Target, a PD(D/E)XK endonuclease domain-containing protein from Halobacteria (possibly just one domain of it): MKVGLSVSVPFGDSDRYDLLVDDYETLYRVQCKTGSWVNGSIRFNLYSSTVEESGRVDTDYTPDEIDAYAVYSPKTEHVYWVPIGDTGNGEMRLRVEDPHPKAPKSRINWAEEYRLTEQII

Starting minibinder, 63 residues: MPKAIREFVIEDEGEKYLFLVFETKDPDYYAVLALRRYGRAAARRVPKEREERGYREMIEELR

Here is the predicted structure of the unmutated complex.
Amino acid sequence: MKVGLSVSVPFGDSDRYDLLVDDYETLYRVQCKTGSWVNGSIRFNLYSSTVEESGRVDTDYTPDEIDAYAVYSPKTEHVYWVPIGDTGNGEMRLRVEDPHPKAPKSRINWAEEYRLTEQII
Amino acid sequence: MPKAIREFVIEDEGEKYLFLVFETKDPDYYAVLALRRYGRAAARRVPKEREERGYREMIEELR
């Protein structure tokens, strides 16, 4: 039984994932995203954009196409692994800084829960 | 999914490249992911004895 990671890139341009990642139990089709910094959170889009003669076209990623996002944040200098099943529509935000004390209480997607690296002791 | 054993940034000509390093079953190699802005990424196996050369080659790939 192998332990570790095997990675590759797709050859053709019809696949909507950037990387194949195989941990020898599960093969993941991975879309790589760069998150922007918005009010203490990392924001990234759940779609791709193309420019056609008719204008910009946004196409959602689906579970048939990818298994997870690898989200790079230049602000935090970390990568976050977000399974597509944890995402909603349009965009997702990963909270880094504590919310404003008077902010409405709601479910929070904490960035730390999605880190791809072990915490430093 | 296994966790990376190292995570670091290399800056080259004003661009930041984030690297994730993973163990493999081959004791002589790491598995390495490199990410930069705009969703660009590269992946390869890198010999441990020459890991820095591998990182530079990945930067050239992503340039």

The site combines target strands, carrying V7, V21, Y28, C32, T34, Y72, E77–V79 and W81, with loops around L5, D23 and R115–E118. The binder meets it with its N-terminal loop, a four-stranded sheet and the loop following its third strand. All structures and binding effects described here come from computation, and none has been measured. Every swap is in the binder and is made on the running best.

## Variant 1: E7→N, L18→E

This pair is far inferior to the start by the score. Binder E7, on the first strand, hydrogen-bonds to target H78 and the V79 backbone, forms a salt bridge with R115 and rests against T117. Binder L18, on the second strand, covers target Y72 and E77–V79. Asparagine loses reach and charge, while the new glutamate brings an acid near target E77. Either could hurt, and the variant has no reliable pose to tell us which.

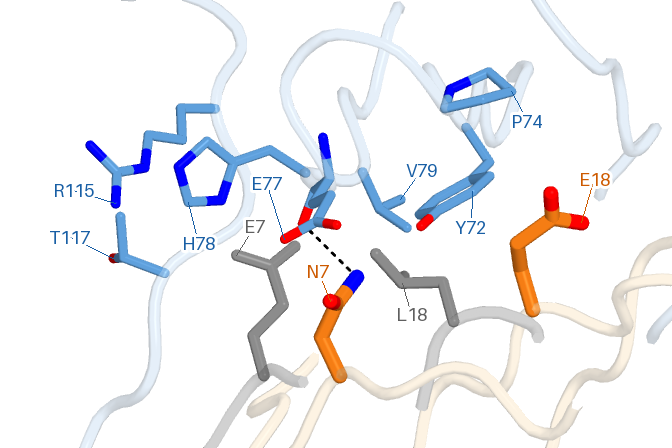
E7→N and L18→E beside target Y72, E77, H78, V79 and R115, with old side chains gray, new ones orange and target residues blue. The close-ups each come from a single predicted structure, whose polar contacts are dashed; the text goes by what most predictions agree on, which may be fewer bonds.

## Variant 2: P2→S, A4→V, Y38→L

Predicted affinity decreases sharply, and the binder's placement becomes uncertain. All three are loop positions: P2 lies against target L5 and D23, while A4 and Y38 hydrogen-bond through their backbones to target L116 and T34. Those bonds could survive a swap in principle, so altered loop shape is a possible cause.

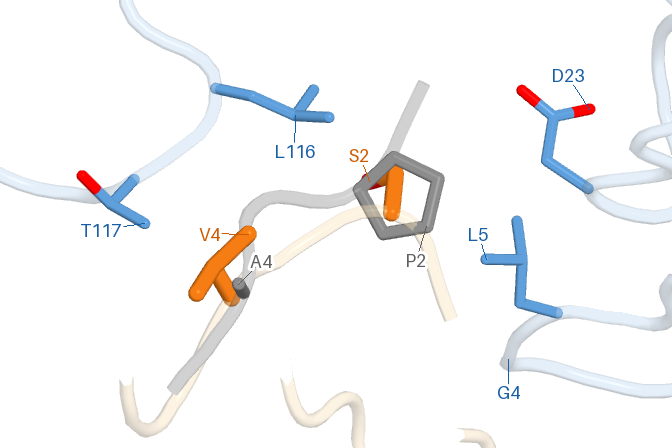
A4→V and P2→S, laid onto the earlier design's pose, near target G4, L5, D23, L116 and T117.

## Variant 3: A4→T

This single swap is inferior by the score and leaves no dependable pose. Binder A4 pairs backbone to backbone with target L116, and a branched side chain may be hard to fit where the chains run so close.

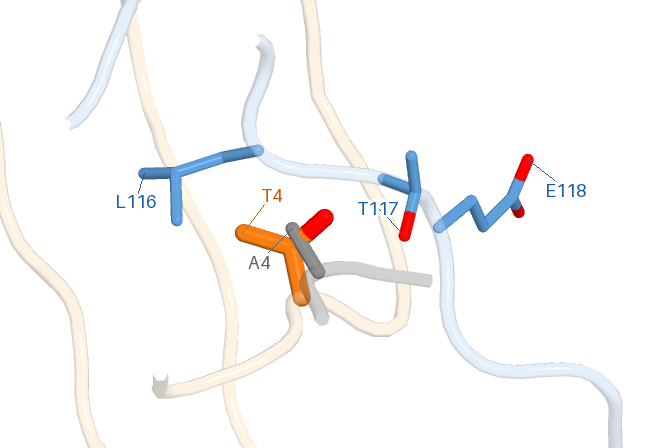
A4→T next to target L116, T117 and E118.

## Variant 4: M1→I, A4→L, A41→Y

Together these decrease predicted affinity. Binder M1 nestles among target L5, V21, Y28, W81 and L116, a hydrophobic pocket that may suit flexible methionine better than branched isoleucine. The other swaps add bulk beside target L116 and, at loop position 41, target C32. With the pose unresolved, no one swap can be blamed.

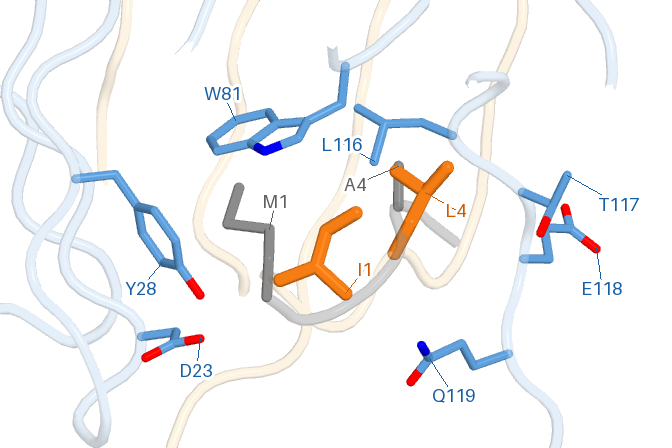
M1→I and A4→L near target D23, Y28, W81 and L116.

## Variant 5: M1→D, V9→E

The variant is much inferior by the score, with no convincing complex. Aspartate offers a charge to the hydrophobic pocket that M1 fills, close to target D23. On the first strand, binder V9 leans on target E77, so glutamate there would put two acids together. Both swaps are plausible liabilities.

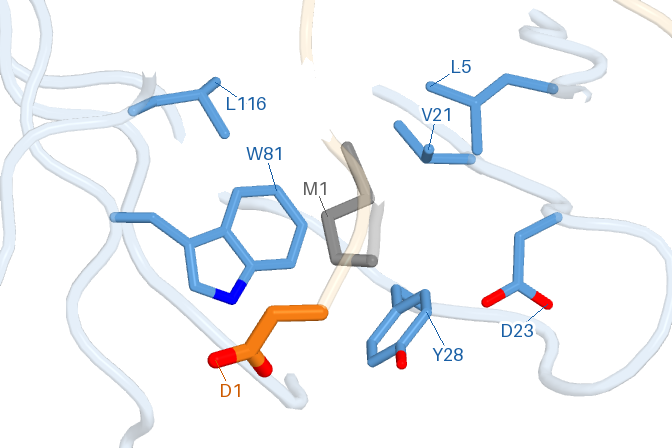
M1→D among target L5, V21, D23, Y28, W81 and L116.

## Variant 6: E7→Y, E23→R

Predicted affinity decreases, and no pose can be trusted. Tyrosine can hydrogen-bond but cannot replace the salt bridge from binder E7 to target R115. The charge reversal affects a binder loop residue that only grazes target G4 and L5, making position 7 the likelier culprit.

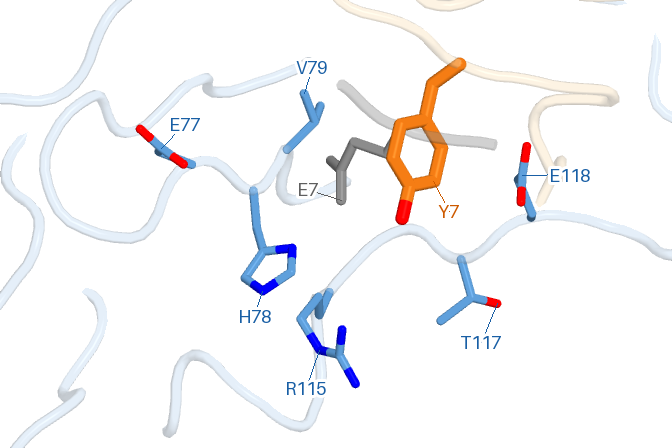
E7→Y near target H78, V79, R115 and T117.

## Variant 7: M1→V, L20→M, A31→L

By the score, this combination is inferior. Valine would reach less deeply into the M1 pocket. The two strand swaps reshape binder surfaces that touch target V79 (from L20) and L5 (from A31). The pose is uncertain, but keeping all three side chains hydrophobic is evidently not enough.

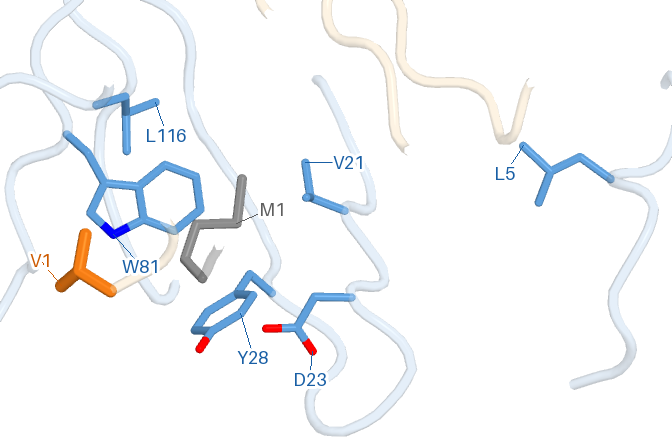
M1→V with target L5, V21, Y28, W81 and L116.

## Variant 8: E7→F

With this swap alone, predicted affinity decreases steeply and the model cannot place the binder reliably. A phenyl ring supplies neither the hydrogen bonds to target H78 and V79 nor the charge for R115, which suggests that packing cannot substitute for these polar contacts.

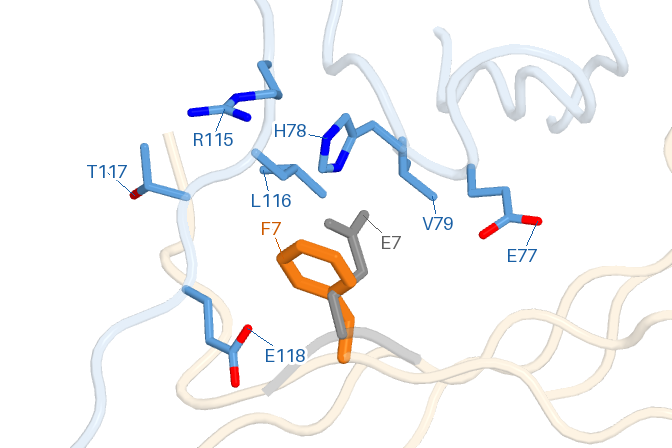
E7→F beside target H78, V79, R115 and T117.

## Variant 9: K3→L

This variant is superior by the score and becomes the running best. In the binder's N-terminal loop, leucine touches the same target residues as lysine did: L116, T117 and E118. The contacts therefore do not explain the gain. Lysine had no salt bridge to give up, and leucine may simply bury its nonpolar surface more cheaply.

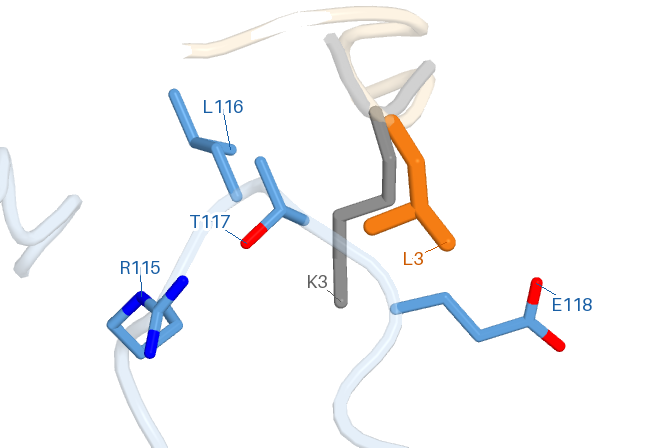
K3→L against target L116, T117 and E118.

## Variant 10: E7→Q

Predicted affinity decreases greatly relative to the L3 design, and the pose is no longer well defined. Glutamine keeps glutamate's length and can still hydrogen-bond, but it is neutral. That points to the carboxylate itself, pairing with target R115 and accepting hydrogen bonds at H78 and V79.

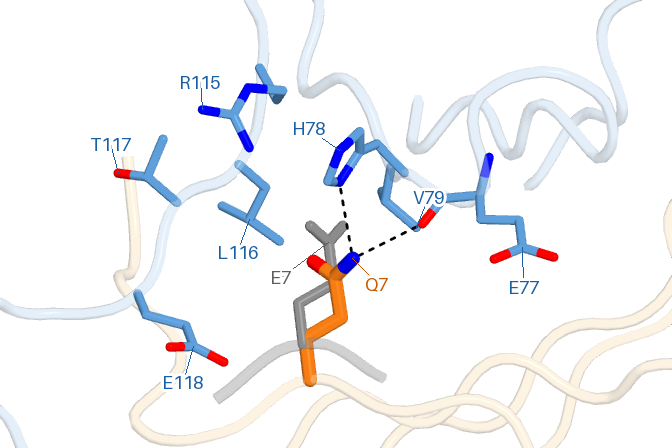
E7→Q near target H78, V79, R115 and T117.

## Variant 11: A41→K

The swap is far inferior by the score, without a credible pose. In the running best, binder A41 sits against target L19 and C32. A long, charged side chain probably fits poorly at this small nonpolar contact, consistent with the outcome of the variant carrying tyrosine here.

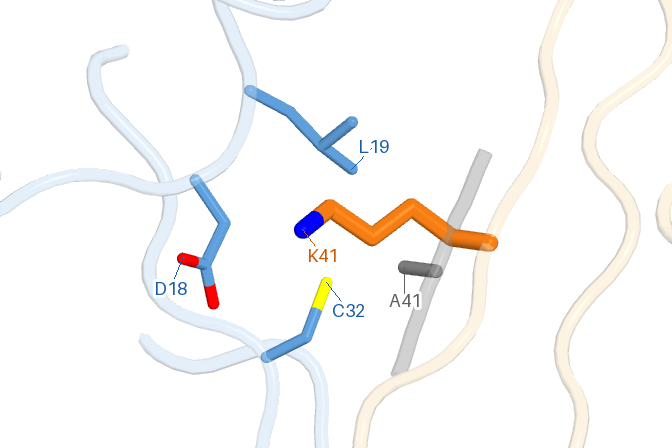
A41→K beside target D18, L19 and C32.

## Variant 12: L18→A, A42→I

Predicted affinity increases substantially, and both swaps are carried forward. Binder A18 keeps target Y72 but gives up leucine's contacts with E77–V79. Position 42, on the fourth strand, only brushes target L19 before and after.

Elsewhere, binder F22, R37 and Y38 gain packing against target L116, Y72 and T34 respectively. Binder L35 loses target Y72, and binder G39 loses its backbone bond to target T34. A smaller residue at 18 may let the surfaces settle differently, though the two swaps cannot be credited separately.

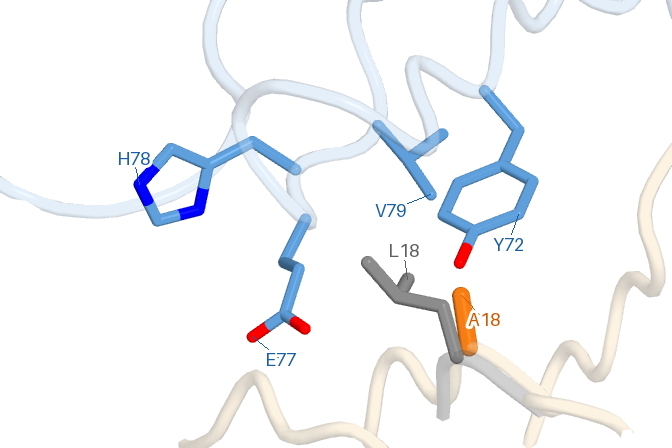
L18→A with target Y72, E77, H78 and V79.

## Variant 13: L35→F, R53→E, E61→L

The trio is superior by the score and becomes the running best. On the binder's third strand, L35 touched target C32 and V79, and phenylalanine extends that contact to A70 and Y72. Binder M1 also regains a backbone hydrogen bond to target D23, while binder F22 loses target L116. Positions 53 and 61, on the helix, have no lasting target contact in either form. Fuller packing by the ring is the natural inference, although the helix swaps may contribute.

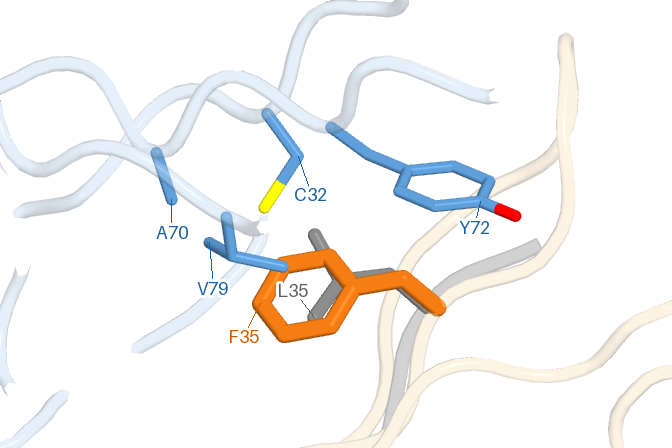
L35→F against target C32, A70, Y72 and V79.

## Variant 14: F35→V, R45→Q

Here predicted affinity decreases markedly. Valine retains only target Y72 of the ring's four partners, and position 45, on the fourth strand, loses its faint contact with target V7. The binder shifts: M1 loses target L5, Y28 and the D23 bond, while binder P2 moves onto target Y28 and W81. Underfilling the patch at 35 may unsettle the whole interface, though R45→Q could share the blame.

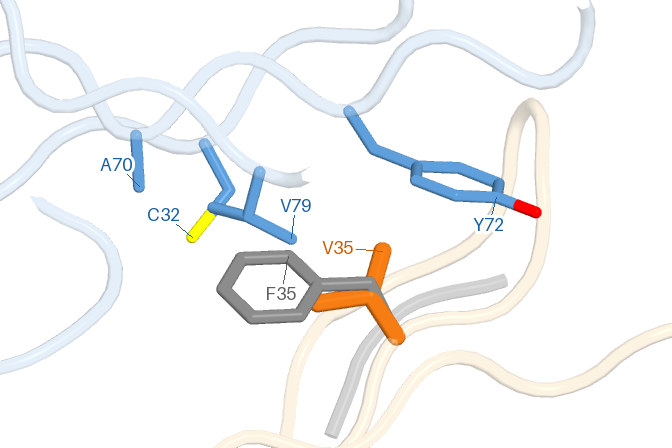
F35→V with target C32, A70, Y72 and V79.

## Variant 15: F35→M

Methionine is inferior to phenylalanine by the score. It reaches the same four target residues, yet binder M1 loses its bond to target D23, and binder R37 and Y38 stop packing against target Y72 and T34. Since this swap stands alone, it suggests that a rigid, broad ring seats the binder better than a flexible chain.

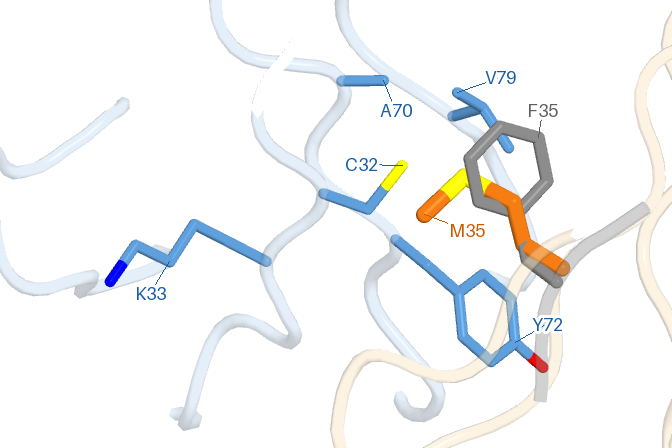
F35→M beside target C32, A70, Y72 and V79.

## Variant 16: E7→W, T24→Y

A large decrease in predicted affinity follows, with no clear pose. Tryptophan removes the carboxylate facing target H78, V79 and R115 and adds considerable bulk. Binder T24, in a loop, only skims target V3, L5 and Y24, and the effect of tyrosine there cannot be separated out.

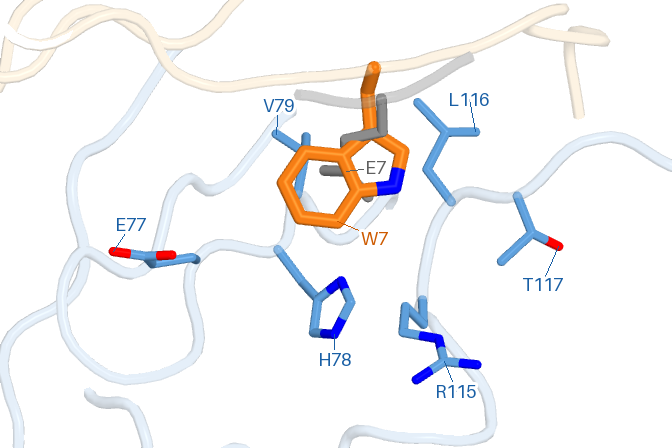
E7→W near target H78, V79, R115 and T117.

## Variant 17: E7→M, V9→L, L33→Y

This set is far inferior by the score, and the binding mode is unresolved. Methionine offers length without glutamate's polar contacts. The other swaps enlarge binder strand residues, one against target E77 and one now only lightly touching target V7, L19 and V21. Losing E7 could be enough to explain the result.

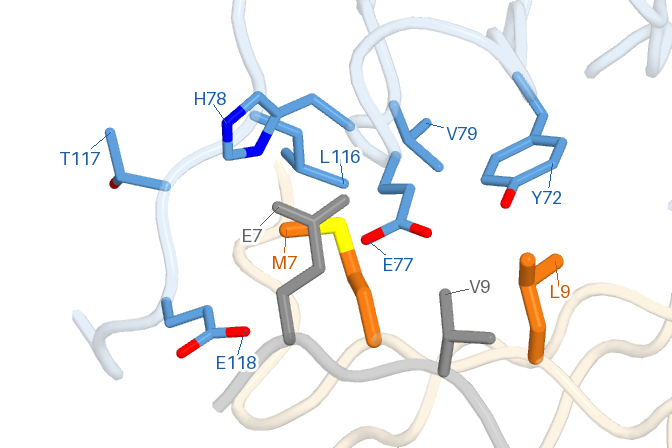
E7→M and V9→L near target Y72, E77, H78, V79 and T117.

## What this target wants

The best design overall is variant 13: MPLAIREFVIEDEGEKYAFLVFETKDPDYYAVLAFRRYGRAIARRVPKEREEEGYREMIELLR

It carries K3→L, L18→A, A42→I, L35→F, R53→E and E61→L. It is far superior to the start by the score, and its interface is modelled with confidence.

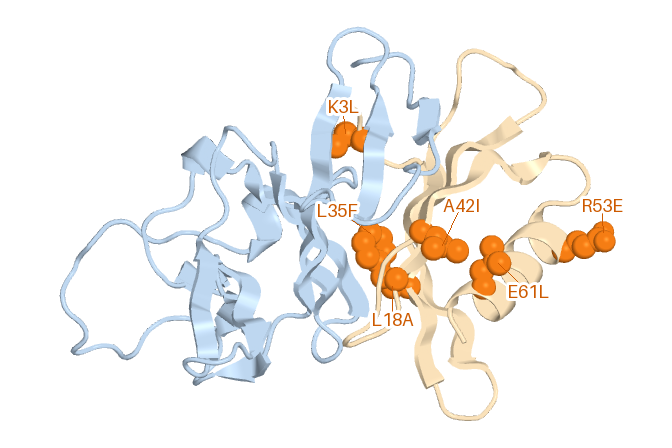
The final complex, with the target pale blue, the binder pale orange and side chains that differ from the start as orange spheres.

The predictions favor a polar anchor between two hydrophobic ones. Binder position 7 wants glutamate to engage target H78, V79 and R115, and even glutamine falls well short. Position 35 favors phenylalanine across target C32, A70, Y72 and V79. Methionine at position 1 fills the pocket of target L5, V21, Y28, W81 and L116, though its replacements were only tried alongside other swaps.

Around these anchors, the predictions favor leucine at binder position 3 and small residues at 4 and 41. Alanine at 18 is favored together with isoleucine at 42. They argue against losing the carboxylate at 7, crowding the backbone pairing at 4, putting lysine at 41 or replacing the ring at 35 with a smaller or more flexible side chain. More tentatively, avoid new acids facing the M1 pocket or target E77.